Interviewer: The target is a DUF7716 domain-containing protein from Bacillota: MEKLMVLRDILNNIEQFEWSDDLFLPEDETWSLDTKGAVLPDDIDDMENDSDEIPKFAKEHNLKYVLGIDSVRGIISNISDQKASCTDNDLFEAFLYYYDNDAFLVIE

The starting nanobody, numbered sequentially along its chain, is: QLQLVESGGGLVQAGGSMRLSCAASRNIIRITMGWHRQAPGKQRELVAKIAAAATGYADSVKGRFTISRDNTKNTVYLQMNSLKVEDTAVYYCAAILRGSDRRYWGQGTQVTVSS

Predicted starting complex, target first:
């Protein structure tokens, strides 16, 4: 069932989603761990009438495409290889860095 | 606007290989690109996708198909090995941009695998 989720929960549960799913977040705000977004399937059959548009749920909630779930998994895997016990903020910082820089965050 | 042009399709025997190309009209670094296919009588399905740091594949092609990209040529490739008759389909290149509310599609290229 499609629903809004807080970004904290999305990042901490990334393996529950399908590799082909996409992350959508509101574009008109500064994101935080409490930002509500959605993880939605890339299933053309579930997109009413128009295969070229983002999912109806995303449009109804004013969400825009952010990254594919496979990319977010890569981000989390990368930071987890660098730090044994990542906090919520570690995941969020790695996510934002990748989104802004198209590169993985490197910590000392 | 983004334009996508596929090439490389054609006829190939089962067990053979083929490489598809998708040229984009702009820089693709920040773009998630992918290949979908539509077999006769079937729904279009995602086959592979690529972003800056991640690739993904449908189970039906994993180990046989490889997606890659050359950012200097704004081009994404699909290397298809060990082709099977069931891989016969029209293959479409697709792209979605960050902050976008739509996908962009190429016109498709036919791949026909004969037994």
């Amino acid at each position: 069932m499609e629903k809004l989720m807080v970004l904290r929960d999305i990042l901490n549960n990334i393996e529950q989603f399908e590799w082909s799913d996409d992350l959508f977040l509101p574009e008109d705000e500064t994101w935080s761990l409490d930002t509500k977004g959605a993880v939605l399937p890339d299933d053309i059959d579930d997109m009413e009438n128009d295969s070229d548009e983002i999912p109806k749920f995303a449009k109804e909630h004013n969400l825009k495409y952010v990254l594919g779930i496979d990319s977010v998994r890569g981000i989390i895997s990368n930071i987890s290889d660098q730090k044994a016990s990542c906090t919520d903020n570690d995941l969020f910082e790695a996510f934002l860095y990748y989104y802004d820089n198209d590169a993985f965050l490197v910590i000392e | 606007q983004l334009q996508l042009v596929e090439s490389g399709g054609g006829l190939v025997q089962a067990g053979g290989s083929m490489r598809l190309s998708c040229a984009a009209s702009r820089n693709i670094i920040r773009i998630t690109m992918g290949w979908h296919r539509q077999a006769p009588g079937k729904q279009r399905e995602l086959v592979a996708k690529i972003a800056a740091a991640a690739t993904g594949y449908a189970d039906s092609v994993k180990g046989r198909f490889t997606i890659s990209r050359d950012n200097t040529k704004n081009t994404v490739y699909l290397q298809m090995n060990s082709l099977k008759v069931e891989d016969t389909a029209v293959y479409y290149c697709a792209a979605i941009l960050r902050g976008s509310d739509r996908r962009y599609w190429g016109q498709g290229t036919q791949v026909t695998v004969s037994s």

Designer: All structures and binding changes here are computed predictions, not measurements.

Interviewer: Binder G99, in CDR3, makes a backbone hydrogen bond with target Y65. Rank G99Y against the starting design: which binds more strongly?

Designer: The starting design is predicted to. The tyrosine keeps that bond and reaches target E27, W31, K64 and Y99, so the contacts don't explain the loss. Perhaps the loop needs a shape that glycine adopts more easily.

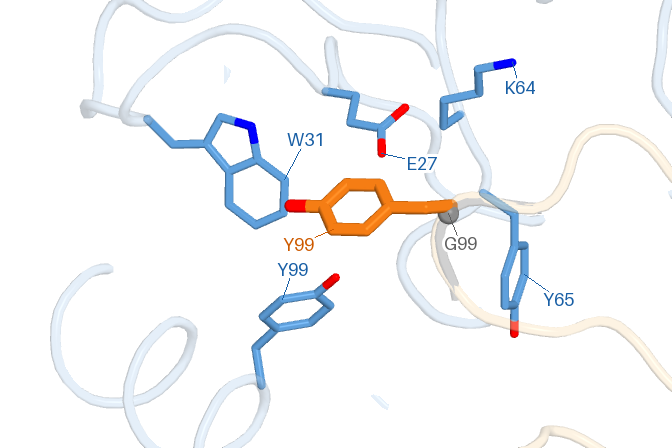
G99Y, with the old residue in gray, the new one in orange, and target E27, W31, K64, Y65 and Y99 in blue. Throughout, dashed lines are the polar contacts of just the one model drawn; the text goes by what most predictions agree on, which may be fewer bonds.

Interviewer: Binder G56, in CDR2, only grazes target W19 and D70. Is binding stronger or weaker with G56V?

Designer: Much weaker, by prediction. The variant can't be placed reliably on the target, so there are no new contacts to read. A branched side chain may simply not fit here.

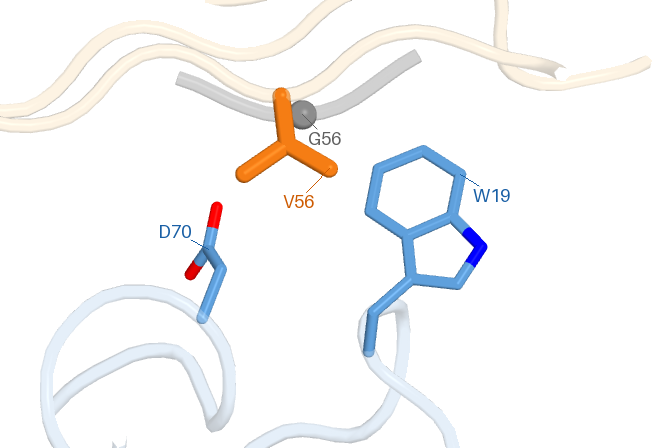
G56V with target W19 and D70.

Interviewer: If G56Y replaces that same glycine, is the complex more or less stable?

Designer: Far less stable in the model, again with no trustworthy bound arrangement. An aromatic ring fares as poorly as valine, which suggests limited room or a backbone that needs glycine.

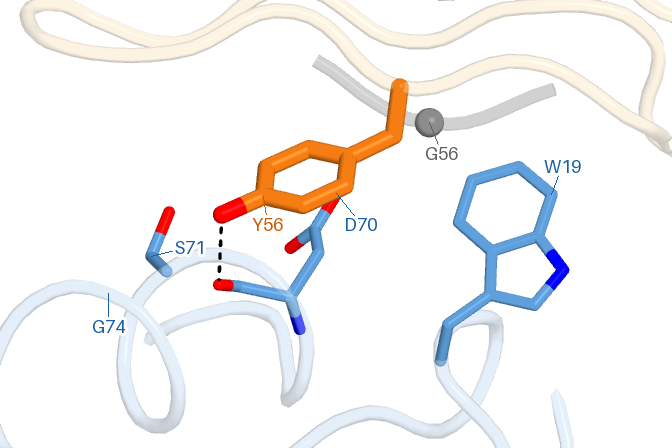
G56Y with target W19, D70, S71 and G74.

Interviewer: Binder R103, in CDR3, forms a salt bridge with target D42, touches M47 and bonds backbone to backbone with D52. Tighter or looser after R103N?

Designer: Looser, as computed. Asparagine keeps the backbone bond and rests against target D52, but the salt bridge and M47 contact disappear. A short, neutral side chain probably serves this acidic loop less well.

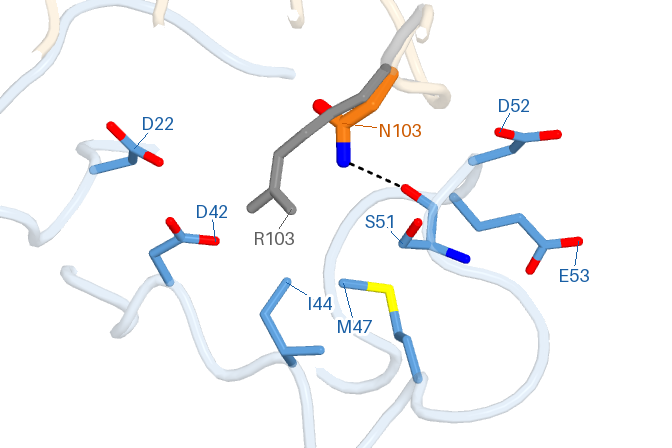
R103N with target D42, M47, D52 and their neighbors.

Interviewer: Binder A53, in CDR2, lies against target Y98 and F104, and its backbone hydrogen-bonds to that tyrosine. Does A53V retain less affinity than the starting design?

Designer: No, predicted affinity is about the same, and alanine stays. Valine meets the same rings without the hydrogen bond, so extra nonpolar surface may just offset that loss.

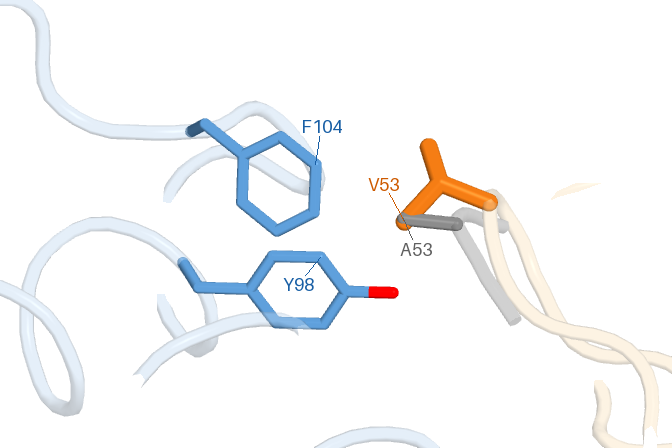
A53V with target Y98 and F104.

Interviewer: Next door, binder A54 touches target D70 and S71. Is A54V predicted to bind more strongly?

Designer: Yes, it appears stronger in the model, and becomes the current lead. Valine touches the same helical residues, while binder A52 gains contact with target D102. The larger side chain probably fills the space against the helix better.

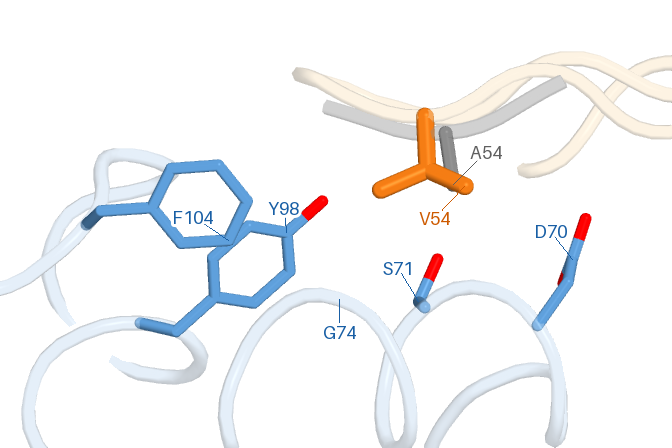
A54V with target D70, S71, G74, Y98 and F104.

Interviewer: V54G removes that side chain beside target D70 and S71. Which binds more strongly, this variant or the current lead?

Designer: The lead, by prediction. Glycine hardly reaches target D70. Binder A52 trades target D102 for Y98, and binder A53 picks up target S71. Taken together, glycine, alanine and valine suggest that this position benefits from some bulk.

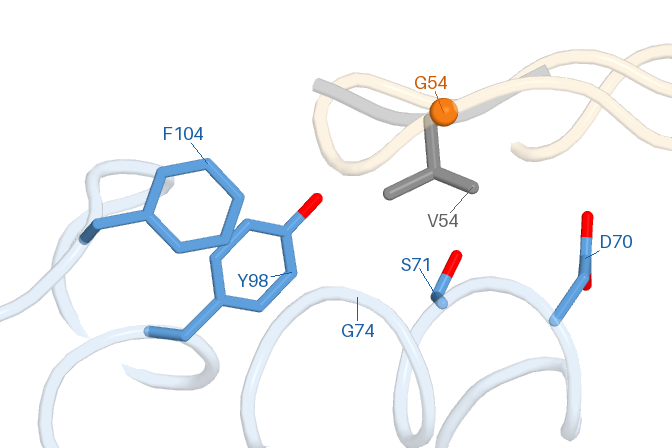
V54G with target D70, S71, G74, Y98 and F104.

Interviewer: Binder D101, in CDR3, shares a backbone hydrogen bond with target I54. Stronger or weaker with D101G?

Designer: Weaker, the model says. Glycine only skims target I54 and Y65, and the bond is gone. Binder T32 stops leaning on target Y65, though binder R103 gains target M47. Added flexibility may unsettle the backbone pairing.

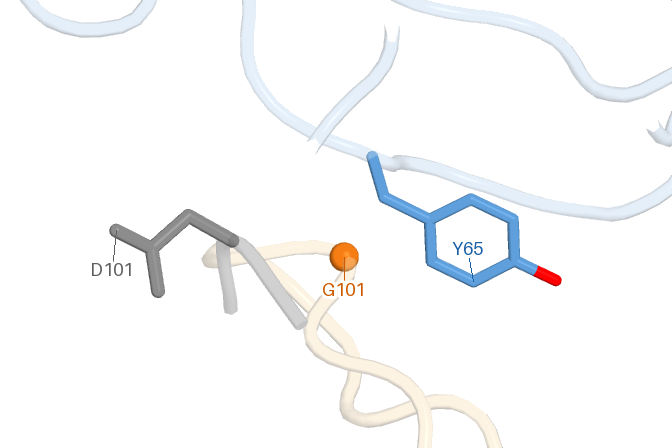
D101G near target Y65, with the old binder laid onto the new pose.

Interviewer: Binder A52, in CDR2, rests against target D102. Would A52K make the complex more or less stable?

Designer: Much less stable, as modelled. Lysine keeps that contact and hydrogen-bonds to the backbone of target D102, but forms no salt bridge. The contacts don't account for the drop, though confining a long, charged side chain could be costly.

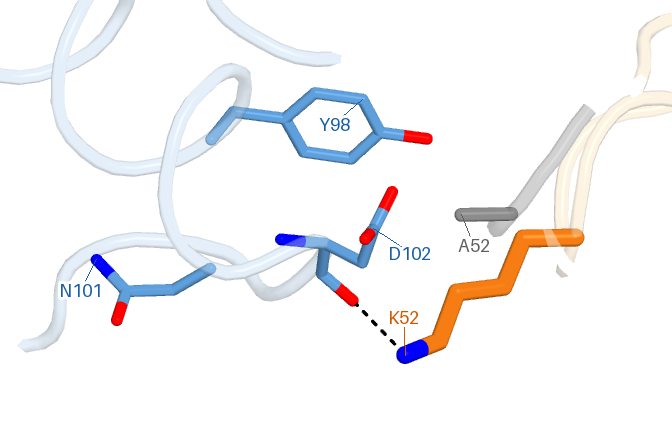
A52K with target Y98, N101 and D102.

Interviewer: Binder L97, in CDR3, just brushes target Y65. Tighter or looser after L97D?

Designer: Tighter, by prediction, so L97D joins A54V in the current lead. Aspartate has equally little contact, and binder R30 no longer rests on target D102, so the interface offers no clear explanation. An indirect effect on the loop's shape is possible.

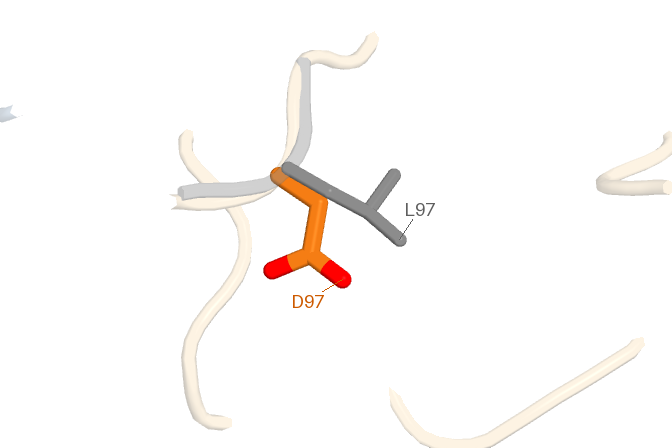
L97D, with no target residue close enough to draw.

Interviewer: Binder R98, also in CDR3, touches target Y99, hydrogen-bonds to its backbone and forms a salt bridge with target D102. Does R98Y retain less affinity than the current lead?

Designer: No, it is predicted to hold far more, and the mutation is carried forward. The tyrosine nestles against target L67, Y99 and D102, hydrogen-bonding to that aspartate. CDR1 joins in: binder I29 meets target D102, while binder R30 bonds to the backbone of target Y99 and, through its own backbone, to target D102. A ring with a polar tip seems to suit this partly nonpolar patch, and may let CDR1 settle alongside.

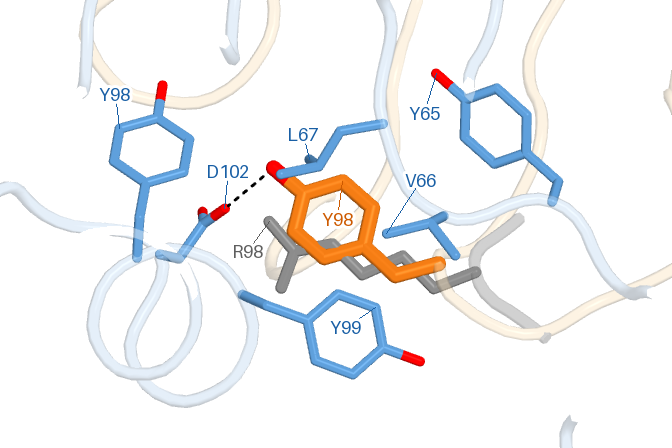
R98Y with target Y65, V66, L67, Y98, Y99 and D102.

Interviewer: Binder S100, in CDR3, pairs its backbone with that of target Y65. Is S100I predicted to bind more strongly?

Designer: No, far more weakly in the model. Isoleucine finds no lasting contact, and the new CDR1 interactions vanish. Binder Y98 and D101 engage target Y65, and binder R30 forms a salt bridge with target D102, apparently without compensating. The bulky, branched residue may distort the loop.

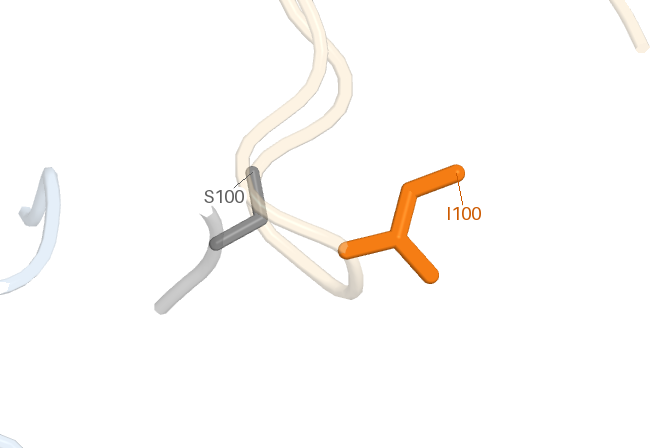
S100I, with no target residue near enough to show.

Interviewer: In the current lead, binder R103 still pairs with target D42, and both touches target D52 and bonds to its backbone. How does R103N rank against this lead?

Designer: The lead is predicted to bind much more strongly. Asparagine preserves the contacts with target D52 but loses the salt bridge, and binder D101 loses its own to target K64. Losses in both backgrounds suggest that arginine's charge and reach matter.

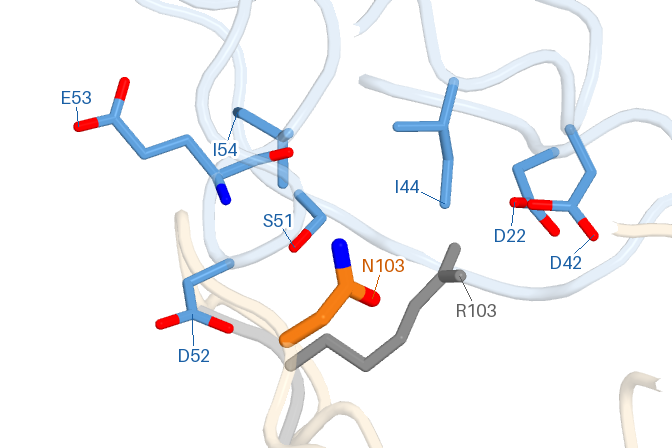
R103N with target D42, D52, I54 and their neighbors.

Interviewer: Binder G99 now hydrogen-bonds through its backbone to target Y65 and Y99. Stronger or weaker with G99L?

Designer: Far weaker, as computed. Leucine has no stable hold on the target. Binder I29 and the R30 backbone let go of target D102, and binder T32 stops resting on target Y65, although binder R30 and Y98 find other contacts. As with tyrosine here, a side chain probably interferes with a turn suited to glycine.

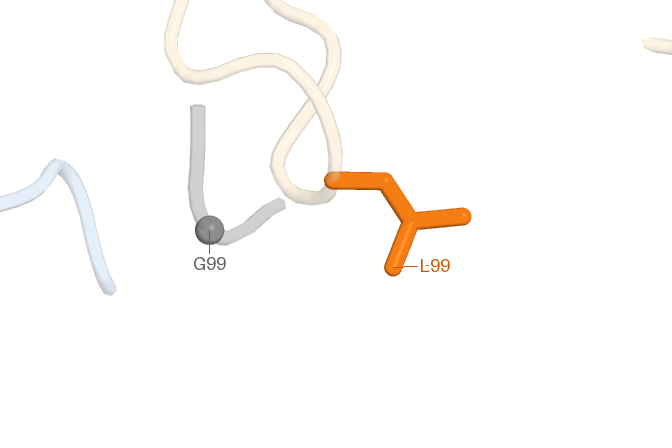
G99L, with the old binder laid onto the new pose and no target residue close enough to draw.

Interviewer: G56P puts proline where the CDR2 glycine lightly meets target W19 and D70. Is that complex more or less stable?

Designer: Less stable, by prediction. Proline sits more fully against both, but binder K49 loses its bond to the backbone of target W19. A backbone bond to target Y98 shifts from binder A51 to A52, and binder I29 leaves target D102. Like valine and tyrosine, proline may demand space or a backbone shape that this spot can't readily offer.

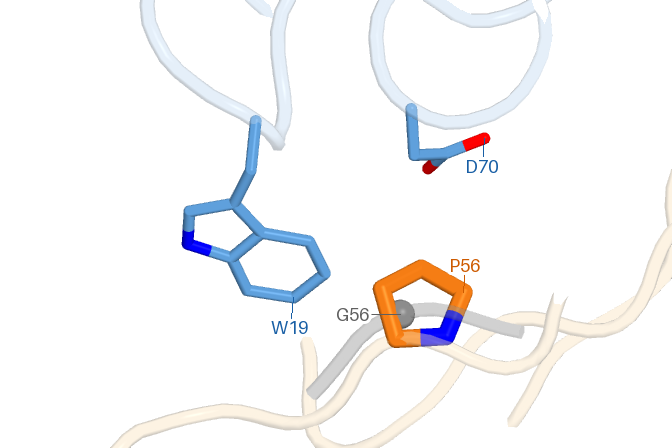
G56P with target W19 and D70.

Interviewer: Binder R102, in CDR3, lies against target D52 and forms a salt bridge with it. Tighter or looser after R102Q?

Designer: Neither, really, in the model, so the lead keeps arginine. Glutamine hydrogen-bonds to the backbone of target D52, while binder D101 loses its backbone bond with target I54. The charge seems dispensable here, perhaps because another polar contact can stand in.

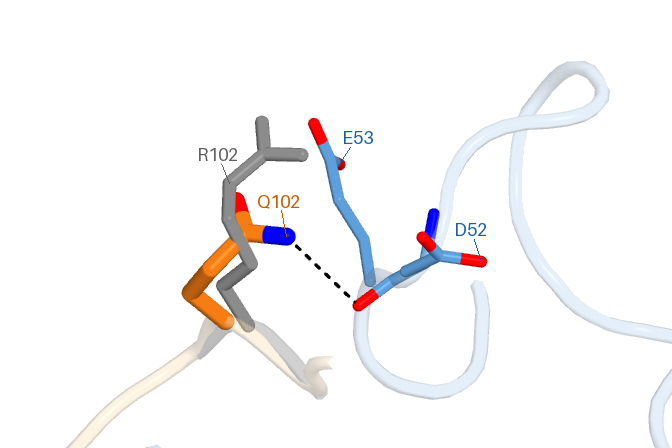
R102Q with target D52 and E53.

Interviewer: Binder Y98 contacts target L67, Y99 and D102, with a hydrogen bond to the aspartate. Does Y98M retain less affinity than the current lead?

Designer: Yes, it is expected to retain far less. Methionine keeps only target Y99. Binder I29 and the R30 backbone release target D102, and binder A51 loses its bond to target Y98. New contacts from binder R30, A53 and W105 don't appear to compensate. A flexible, nonpolar chain probably can't replace tyrosine's flat ring and hydroxyl.

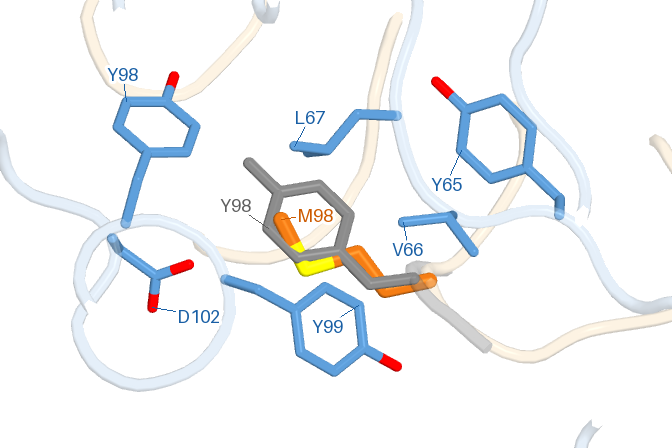
Y98M with target Y65, V66, L67, Y98, Y99 and D102.

Interviewer: Which design comes out best overall?

Designer: The one carrying A54V, L97D and R98Y. Its interface is modelled with confidence, and it is predicted to bind far more strongly than the starting design. Its sequence is: QLQLVESGGGLVQAGGSMRLSCAASRNIIRITMGWHRQAPGKQRELVAKIAAAVTGYADSVKGRFTISRDNTKNTVYLQMNSLKVEDTAVYYCAAIDYGSDRRYWGQGTQVTVSS

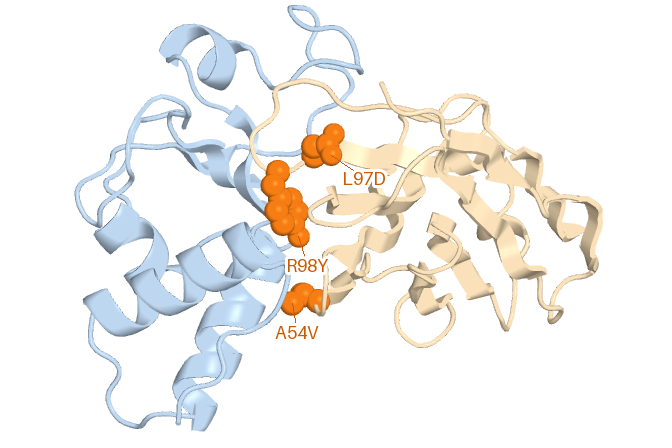
The final complex, with the target in pale blue, the binder in pale orange and the side chains that differ from the start as orange spheres.

Interviewer: What does this target want from a binder?

Designer: The predictions favor tyrosine at binder position 98, against target L67, Y99 and D102, and a compact nonpolar residue such as valine at binder 54, against target D70, S71, Y98 and F104. They favor arginine at binder 103 to reach target D42, whereas binder 102 tolerates neutral glutamine and 53 tolerates valine. Aspartate is preferred to leucine at binder 97, for unclear reasons.

They also favor a CDR3 whose backbone pairs with the target's: binder G99 and S100 with target Y65, binder D101 with target I54, and binder R103 with target D52. Binder K49 adds salt bridges to target D22 and D70, and binder L46 covers target W19 and S20, though no variant tests either position.

The predictions argue against replacing the binder's glycines at 56 and 99, or putting lysine at 52, isoleucine at 100 or glycine at 101. Extra contacts alone aren't enough, and a side chain seems to help only where the loops can hold it comfortably.